# Fitting a nanobody to translation initiation factor 1A

How does a binder get hold of a surface that is already comfortable in water? The site on our target, translation initiation factor 1A, mixes charged side chains with hydrophobic ones across strands and loops. Covering a charge costs it some of its water, so a binder has to offer something in return.

Target sequence: MSSKKELEKEEQKKQEEIRRAKLPRKENLELFGVVLQLFGGDQIKVSCEDGIERMCRIPGKIKKRVWIRERDIVIVRLWDFQPIKADIIWRYTGVQAEHLKKKGFLNKLPL

Starting nanobody: QVQLQESGGGLVQAGGSLRLSCAASGNERFLNLMGWYRQAPGKEREFVAAIFRDGDTYYADSVKGRFTISRDNAKNTVYLQMNSLKPEDTAVYYCASGGGLYWGQGTQVTVSS

Predicted complex (target, then binder):
């Protein structure tokens, strides 16, 4: 098997992953964020693209699917009546985050 | 701490226009994303429009094409140009910063048929 075929397969996997990257819907108060610090009890401090750091929680649905680490790029949804708090509703993979950065979507984050 | 002061509300006939202003002062850390919300009697407050300091804008579907949000960063002032007004636009309009961390007192907009 040639290394060219392995490279082509890996590139296709990256492109498919990029196609799955969704964007925050600002009309629903969804913002990009970067994870700053993890605390116990499903609490995560996130620096949001509006310049505000928020204590965020991980809903159980997300908790079962992904591990969140410092410096991960996420989407948060602000709480309707307490928007200093938010829920993490999506976590990008490294491939997705790099793509978003190259396209300028993450320019407001402190990366 | 942030203080927000709205102005420009009033009574207008359907099809008319109004321009709202929101003068902001205080900690500029909370002024990167500013916006307008509205609340009609007996209804939940709803999102209208938002603008980042760099000029990126977002609108509720119900106002797209009719309302324009803008800002003057030198004056820390946000504007809402409301054209083609309809009776269903009648509400108290609130300026907000930080996604709702700080609010103005509201300004009444009444659109008569």
């Amino acid at each position: 098997m040639s290394s060219k075929k392995e490279l082509e397969k890996e590139e296709q996997k990256k492109q498919e992953e990029i196609r799955r990257a969704k964007l925050p819907r600002k009309e629903n108060l969804e913002l990009f964020g970067v994870v700053l610090q993890l605390f116990g009890g499903d609490q995560i401090k996130v620096s949001c693209e509006d310049g505000i750091e928020r204590m965020c929680r991980i809903p159980g649905k997300i908790k079962k699917r992904v591990w969140i680490r410092e410096r991960d790029i996420v989407i948060v949804r602000l709480w309707d009546f307490q928007p200093i708090k938010a829920d993490i509703i999506w976590r990008y993979t490294g491939v997705q985050a790099e793509h978003l950065k190259k396209k300028g979507f993450l320019n407001k984050l402190p990366l | 701490q942030v203080q927000l002061q709205e102005s420009g509300g009033g009574l207008v006939q359907a099809g008319g226009s109004l321009r709202l202003s929101c003068a902001a002062s205080g900690n500029e850390r909370f002024l990167n994303l500013m916006g307008w919300y509205r609340q009609a009697p007996g209804k939940e407050r709803e999102f209208v429009a938002a603008i980042f300091r760099d000029g990126d804008t977002y609108y509720a579907d119900s106002v797209k094409g009719r309302f324009t949000i803008s800002r003057d960063n030198a004056k820390n002032t946000v504007y809402l140009q409301m054209n083609s007004l309809k009776p269903e636009d009648t509400a108290v309009y609130y300026c907000a910063s930080g996604g709702g961390l700080y609010w103005g007192q509201g300004t009444q907009v009444t659109v008569s048929s």

Every structure and binding effect described here is a computational prediction, with no measurement behind it. Residues are numbered sequentially along each chain, not by an antibody scheme. Each step mutates the working design, meaning the best nanobody so far, in its binding loops: CDR1, CDR2 and CDR3.

## Around the target's Lys108 and Asp50

Step 1. Is predicted binding enhanced by Asp56Thr in CDR2?

Result: No, it is greatly diminished. The binder's Asp56, like its neighbour Asp54, forms a salt bridge with target Lys108. Threonine is neutral, and the variant has no reliable pose, which suggests that the charge pairing matters.

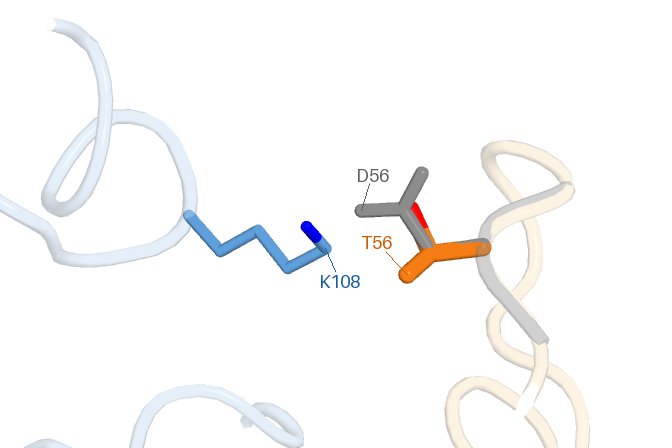
Asp56Thr laid onto the earlier pose near target Lys108, with the old side chain gray, the new one orange and the target blue. Throughout, dashed lines are the polar contacts of just the one model drawn; the text follows the consensus of the predictions, so the two can differ.

Step 2. Would a variant with Asn32Tyr, Leu33Phe and Phe52Tyr be expected to bind less well than the working design?

Result: Yes, far less well. All three original residues rest against target Asp50, and Asn32 also hydrogen-bonds to its backbone. Larger side chains may crowd this cluster, but the variant's placement is uncertain and no single mutation can be blamed.

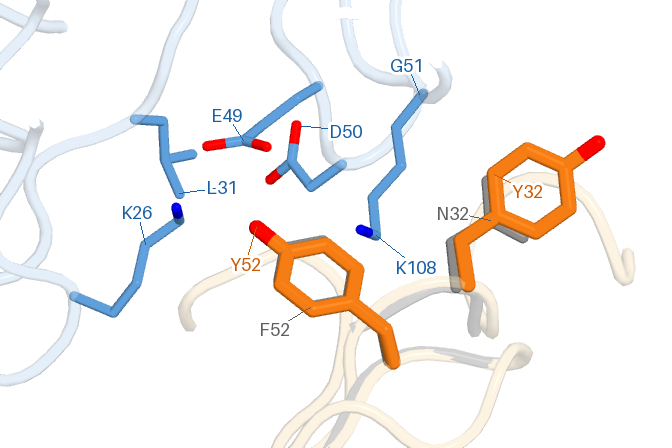
Phe52Tyr and Asn32Tyr with target Lys26, Glu49, Asp50 and Lys108.

Step 3. Would Leu33Ser in CDR1 tighten or loosen the modelled grip?

Result: Loosen it sharply. Leucine lies against target Asp50, while the serine variant finds no convincing fit. A small polar side chain probably cannot supply the same packing surface.

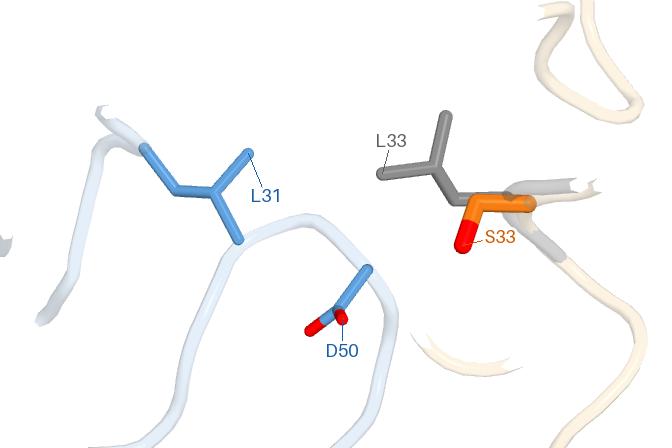
Leu33Ser overlaid on the earlier pose, with target Leu31 and Asp50.

## Along the target's Ile52 and Pro83

Step 4. Does Phe30Tyr in CDR1 enhance predicted binding?

Result: Yes, it does, and Tyr30 joins the working design. Either ring sits against target Ile52. Tyrosine keeps that hydrophobic contact and adds a hydroxyl, but no new interaction explains the gain.

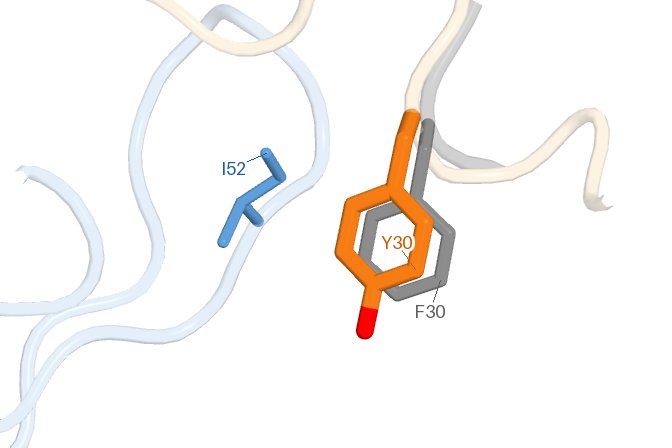
Phe30Tyr beside target Ile52.

Step 5. Would Gly100Tyr in CDR3 make the nanobody bind less well in the model?

Result: Yes, much less well. Glycine only grazes target Pro83, whereas tyrosine reaches target Leu29. However, binder Phe52 loses contact with target Asp50, and binder Gly98 loses its backbone hydrogen bond to target Arg54. In this version of the loop, fitting the ring seems to disturb other contacts.

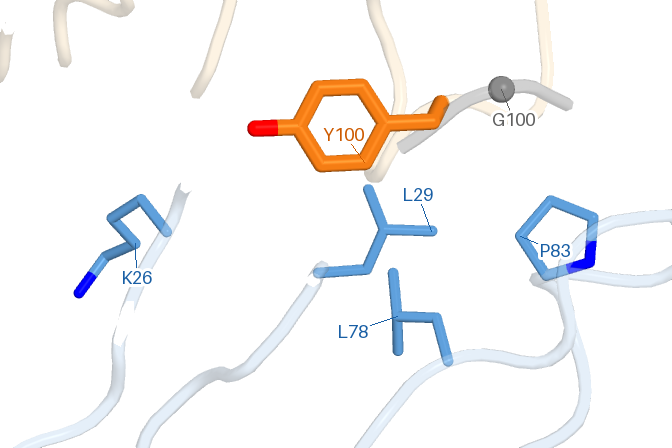
Gly100Tyr with target Lys26, Leu29, Leu78 and Pro83.

Step 6. Would Phe52Arg with Gly100Ile tighten or loosen the predicted grip?

Result: Loosen it greatly. The binder's Phe52 nestles among target Lys26, Glu49, Asp50 and Lys108, and its Gly100 skims target Pro83. The variant has no dependable pose. Arginine may be repelled by the lysines, or isoleucine may strain CDR3.

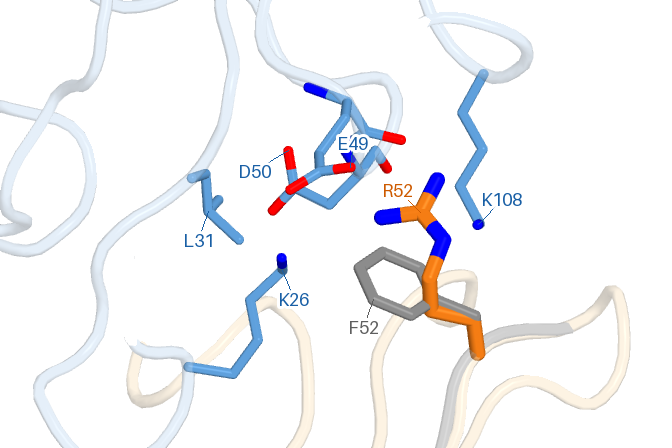
Phe52Arg on the earlier pose, among target Lys26, Glu49, Asp50 and Lys108.

Step 7. Is computed binding enhanced by Arg29Lys with Leu101Ile?

Result: Yes, it is enhanced, and both are carried forward. In CDR1, Lys29 brushes target Asp50 and Ile52 as arginine does, and now target Gly51 too. In CDR3, Ile101 keeps leucine's contacts with target Pro83 and Ile84. Such small differences do not reveal which mutation helps.

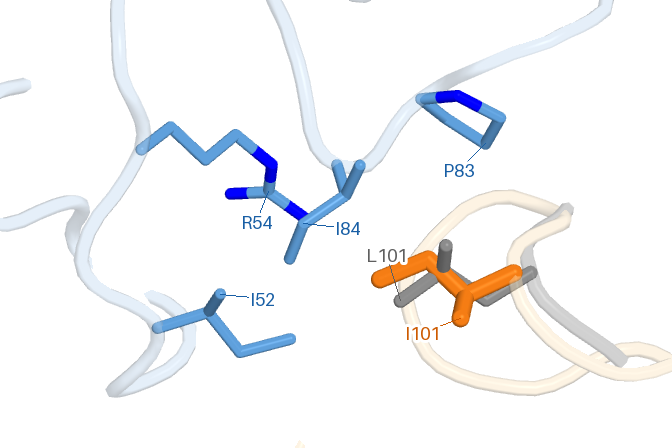
Leu101Ile with target Ile52, Arg54, Pro83 and Ile84.

## Where CDR1 and CDR2 meet the target

Step 8. Would Lys29Glu with Asn32Tyr be expected to weaken binding?

Result: Yes, severely. Glutamate puts a negative charge near target Asp50, while tyrosine replaces the amide that hydrogen-bonds to that residue's backbone. Either could explain why no clear binding arrangement emerges.

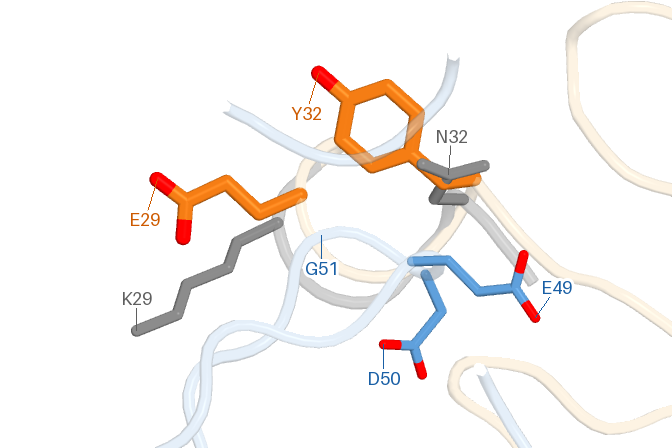
Asn32Tyr and Lys29Glu with target Glu49, Asp50 and Gly51.

Step 9. Would Tyr30His, Phe52Glu and Ile101Gln together tighten or loosen the modelled grip?

Result: Loosen it greatly. More polar groups replace the side chains covering the target's Ile52, its Glu49 and Asp50 region, and its Pro83 and Ile84. The variant cannot be placed reliably. Lost packing and repulsion between acids are both plausible causes.

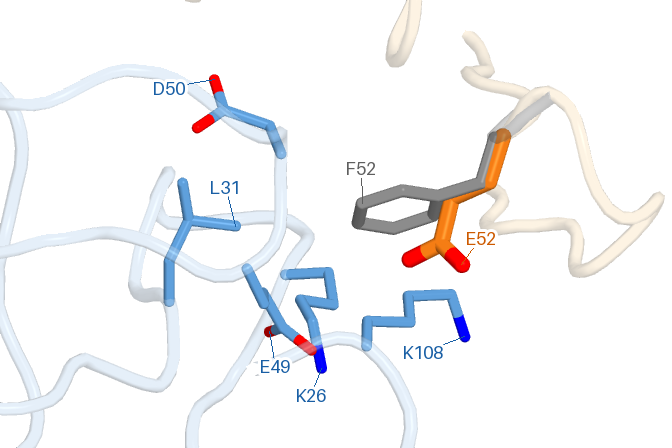
Phe52Glu on the earlier pose, with target Lys26, Glu49, Asp50 and Lys108.

Step 10. Is predicted binding enhanced by Phe52Asn with Asp54Ile?

Result: No, it is sharply diminished. Both original residues engage target Lys108, one by packing and one by a salt bridge. Removing ring and charge together leaves the pose unresolved, and their effects cannot be separated.

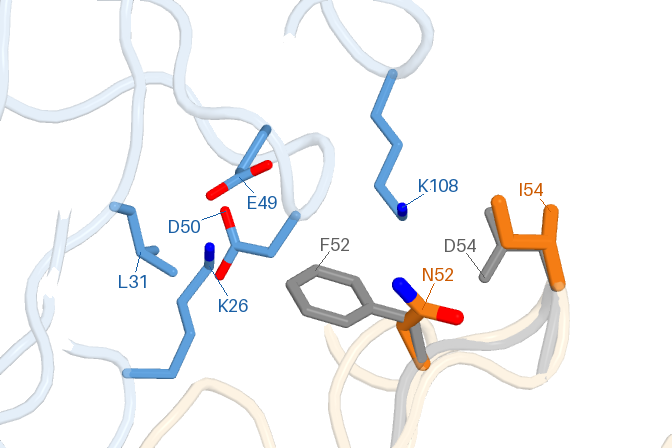
Phe52Asn and Asp54Ile on the earlier pose, near target Lys26, Asp50 and Lys108.

Step 11. Would the Tyr30Leu variant bind less well in the model?

Result: Yes, far less well. Leucine still touches target Ile52, so the contacts alone do not explain the drop. A flat ring may cover that side chain better than a branched group does.

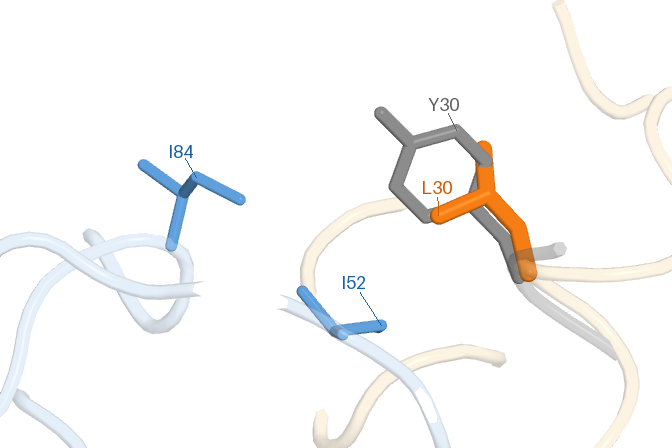
Tyr30Leu with target Ile52 and Ile84.

Step 12. Would Tyr30Val with Tyr58Leu tighten or loosen the computed grip?

Result: Loosen it a great deal. The binder's Tyr30 leans on target Ile52, and its Tyr58 on target Lys26. With both rings gone, no trustworthy pose remains, perhaps because the smaller replacements offer too little surface.

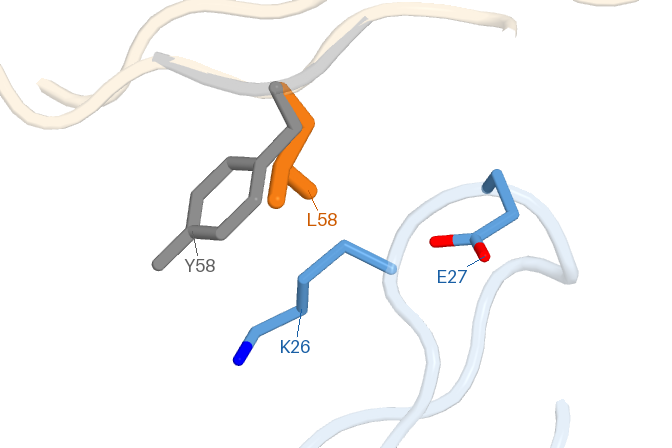
Tyr58Leu overlaid on the earlier pose, beside target Lys26 and Glu27.

## The target's Lys26 and Lys108

Step 13. Does Phe52Lys alone enhance predicted binding?

Result: No, it greatly diminishes it. Target Glu49 and Asp50 might seem to invite a positive charge, but target Lys26 and Lys108 border the same spot, and the variant finds no clear fit. Charged residues also have hydrocarbon stems, which phenylalanine can probably cover without any repulsion.

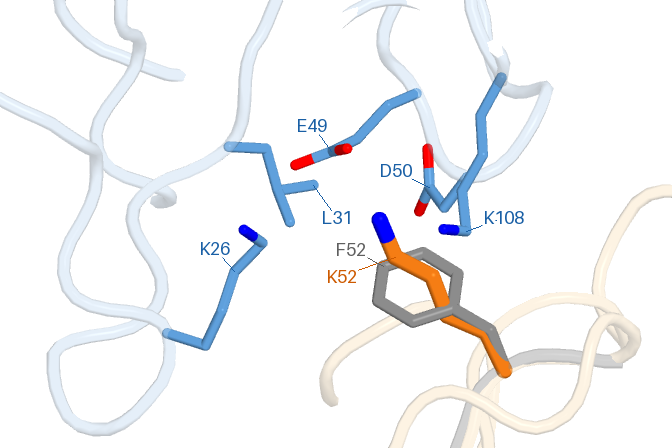
Phe52Lys on the earlier pose, among target Lys26, Glu49, Asp50 and Lys108.

Step 14. Would a variant with Asp56Ser and Tyr58Phe be expected to bind less well?

Result: Yes, much less well. Serine hydrogen-bonds to target Lys108 in place of aspartate's salt bridge and packing, while phenylalanine stays against target Lys26. The lost charge is a likely contributor, given step 1, though the missing tyrosine hydroxyl may also matter.

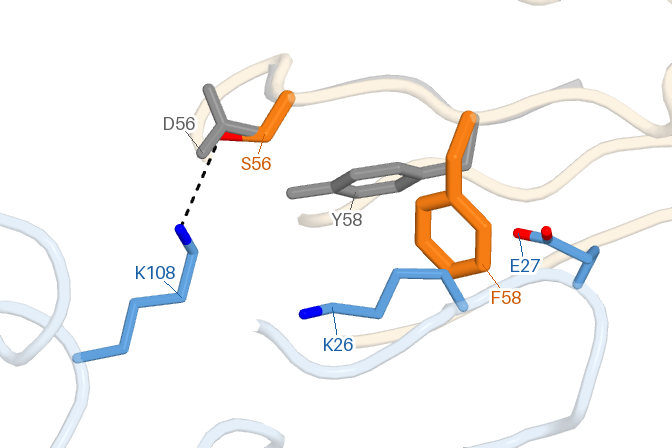
Asp56Ser and Tyr58Phe with target Lys26, Glu27 and Lys108.

## From the target's Lys26 to Leu29 and Leu78

Step 15. Would Lys29His with Gly100Met tighten or loosen the predicted grip?

Result: Loosen it sharply. Where the old residues make only glancing contact, histidine hydrogen-bonds to the backbone of target Gly51, and methionine meets target Leu29 and Pro83. Yet binder Phe52 loses target Asp50, as in step 5. The new contacts may come at the expense of the fit elsewhere.

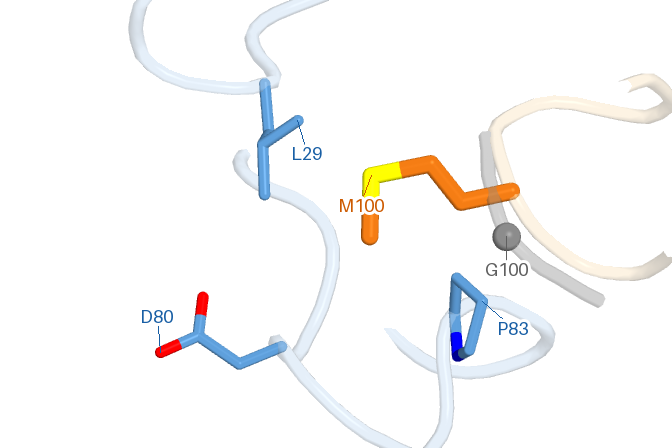
Gly100Met with target Leu29, Asp80 and Pro83.

Step 16. Is modelled binding enhanced by Tyr58Val in CDR2?

Result: No, it is greatly diminished. Valine keeps the contact with target Lys26, so the cause is not obvious. A broad ring may simply suit lysine's long stem better.

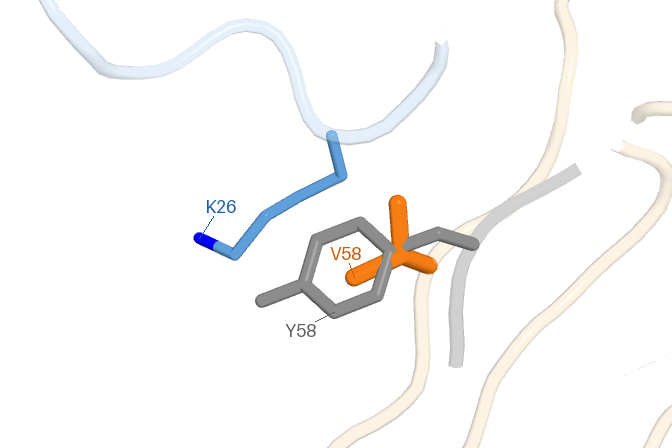
Tyr58Val beside target Lys26.

Step 17. Would Gly99Ala with Ile101Leu be predicted to weaken binding?

Result: Yes, by a wide margin. Alanine, like glycine, hardly reaches target Leu29, Leu78 and Pro83, and leucine still meets target Pro83 and Ile84. The variant undoes part of step 7, but the unchanged contacts leave the loss unexplained.

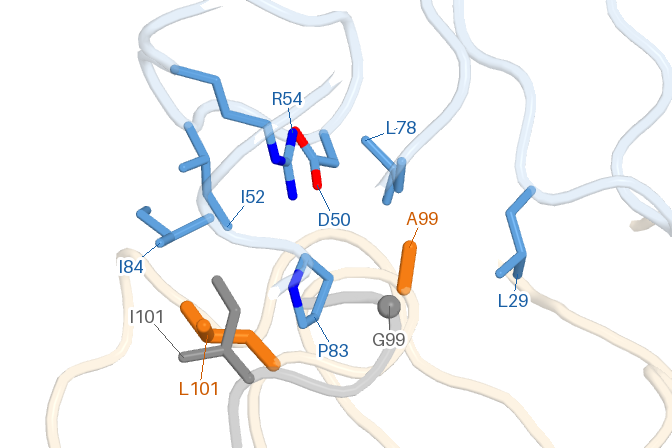
Ile101Leu and Gly99Ala with target Leu29, Leu78, Pro83 and Ile84.

Step 18. Would Glu28Ile, Gly99Phe and Gly100Tyr together tighten or loosen the modelled grip?

Result: Tighten it, and all three are kept. Where the glycines only skim the surface, Phe99 presses against target Lys26, Leu29, Leu31 and Leu78. Tyr100 covers target Leu29, Leu78, Asp80 and Pro83, and hydrogen-bonds to the target backbone at Leu78 and Trp79. Binder position 28 makes no lasting contact before or after.

Binder Gly98 loses its hydrogen bond to target Arg54, but the nanobody's framework gains contacts. Its Arg45 hydrogen-bonds to the backbone of target Asp80, its Ala60 meets target Glu27, and its Asp61 forms a salt bridge with target Arg25.

Gly100Tyr alone fares badly in step 5, so context appears to matter. The two rings may settle onto the leucine patch together, although no one mutation can take the credit.

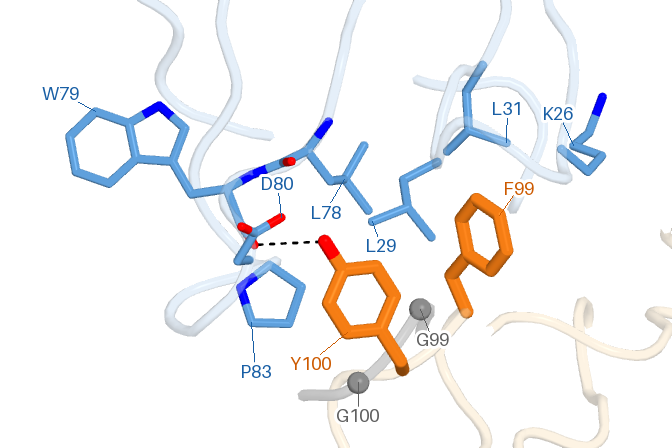
Gly99Phe and Gly100Tyr with target Lys26, Leu29, Leu31, Leu78, Trp79, Asp80 and Pro83.

## The whole interface

The best design overall carries Glu28Ile, Arg29Lys, Phe30Tyr, Gly99Phe, Gly100Tyr and Leu101Ile, and is predicted to bind far better than the starting nanobody.

Final sequence: QVQLQESGGGLVQAGGSLRLSCAASGNIKYLNLMGWYRQAPGKEREFVAAIFRDGDTYYADSVKGRFTISRDNAKNTVYLQMNSLKPEDTAVYYCASGFYIYWGQGTQVTVSS

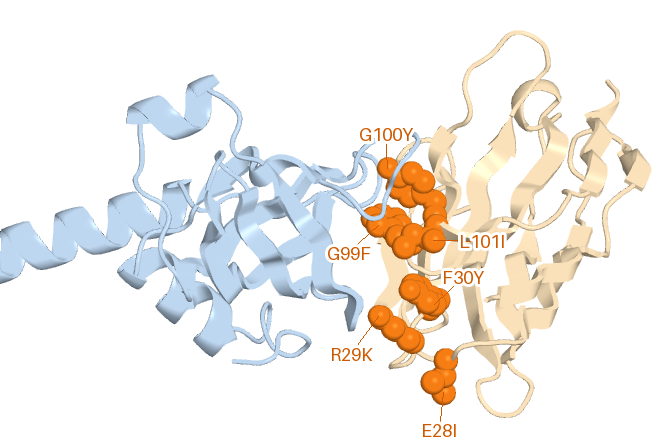
The final complex, with the target pale blue, the binder pale orange and side chains that differ from the start as orange spheres.

What does this target want from a binder? Despite its many charges, the predictions favor aromatic packing, backed by well-placed polar groups. In CDR2, that means Phe52 among the target's charged side chains, Tyr58 along target Lys26, and acidic Asp54 and Asp56 at target Lys108. In CDR1, they favor Tyr30 on target Ile52, with the Asn32 amide and hydrophobic Leu33 at target Asp50. In CDR3, they favor Phe99 and Tyr100 together over the target's leucines, a pairing seen only alongside binder Ile28, with Ile101 on target Pro83 and Ile84.

The predictions argue against a charge at binder position 52, a neutral replacement for Asp56, a small polar residue at 33, and aliphatic substitutes for the rings at 30 and 58. They also disfavor every variant tried that enlarges position 100 while 99 remains glycine, so these neighbours are best judged together.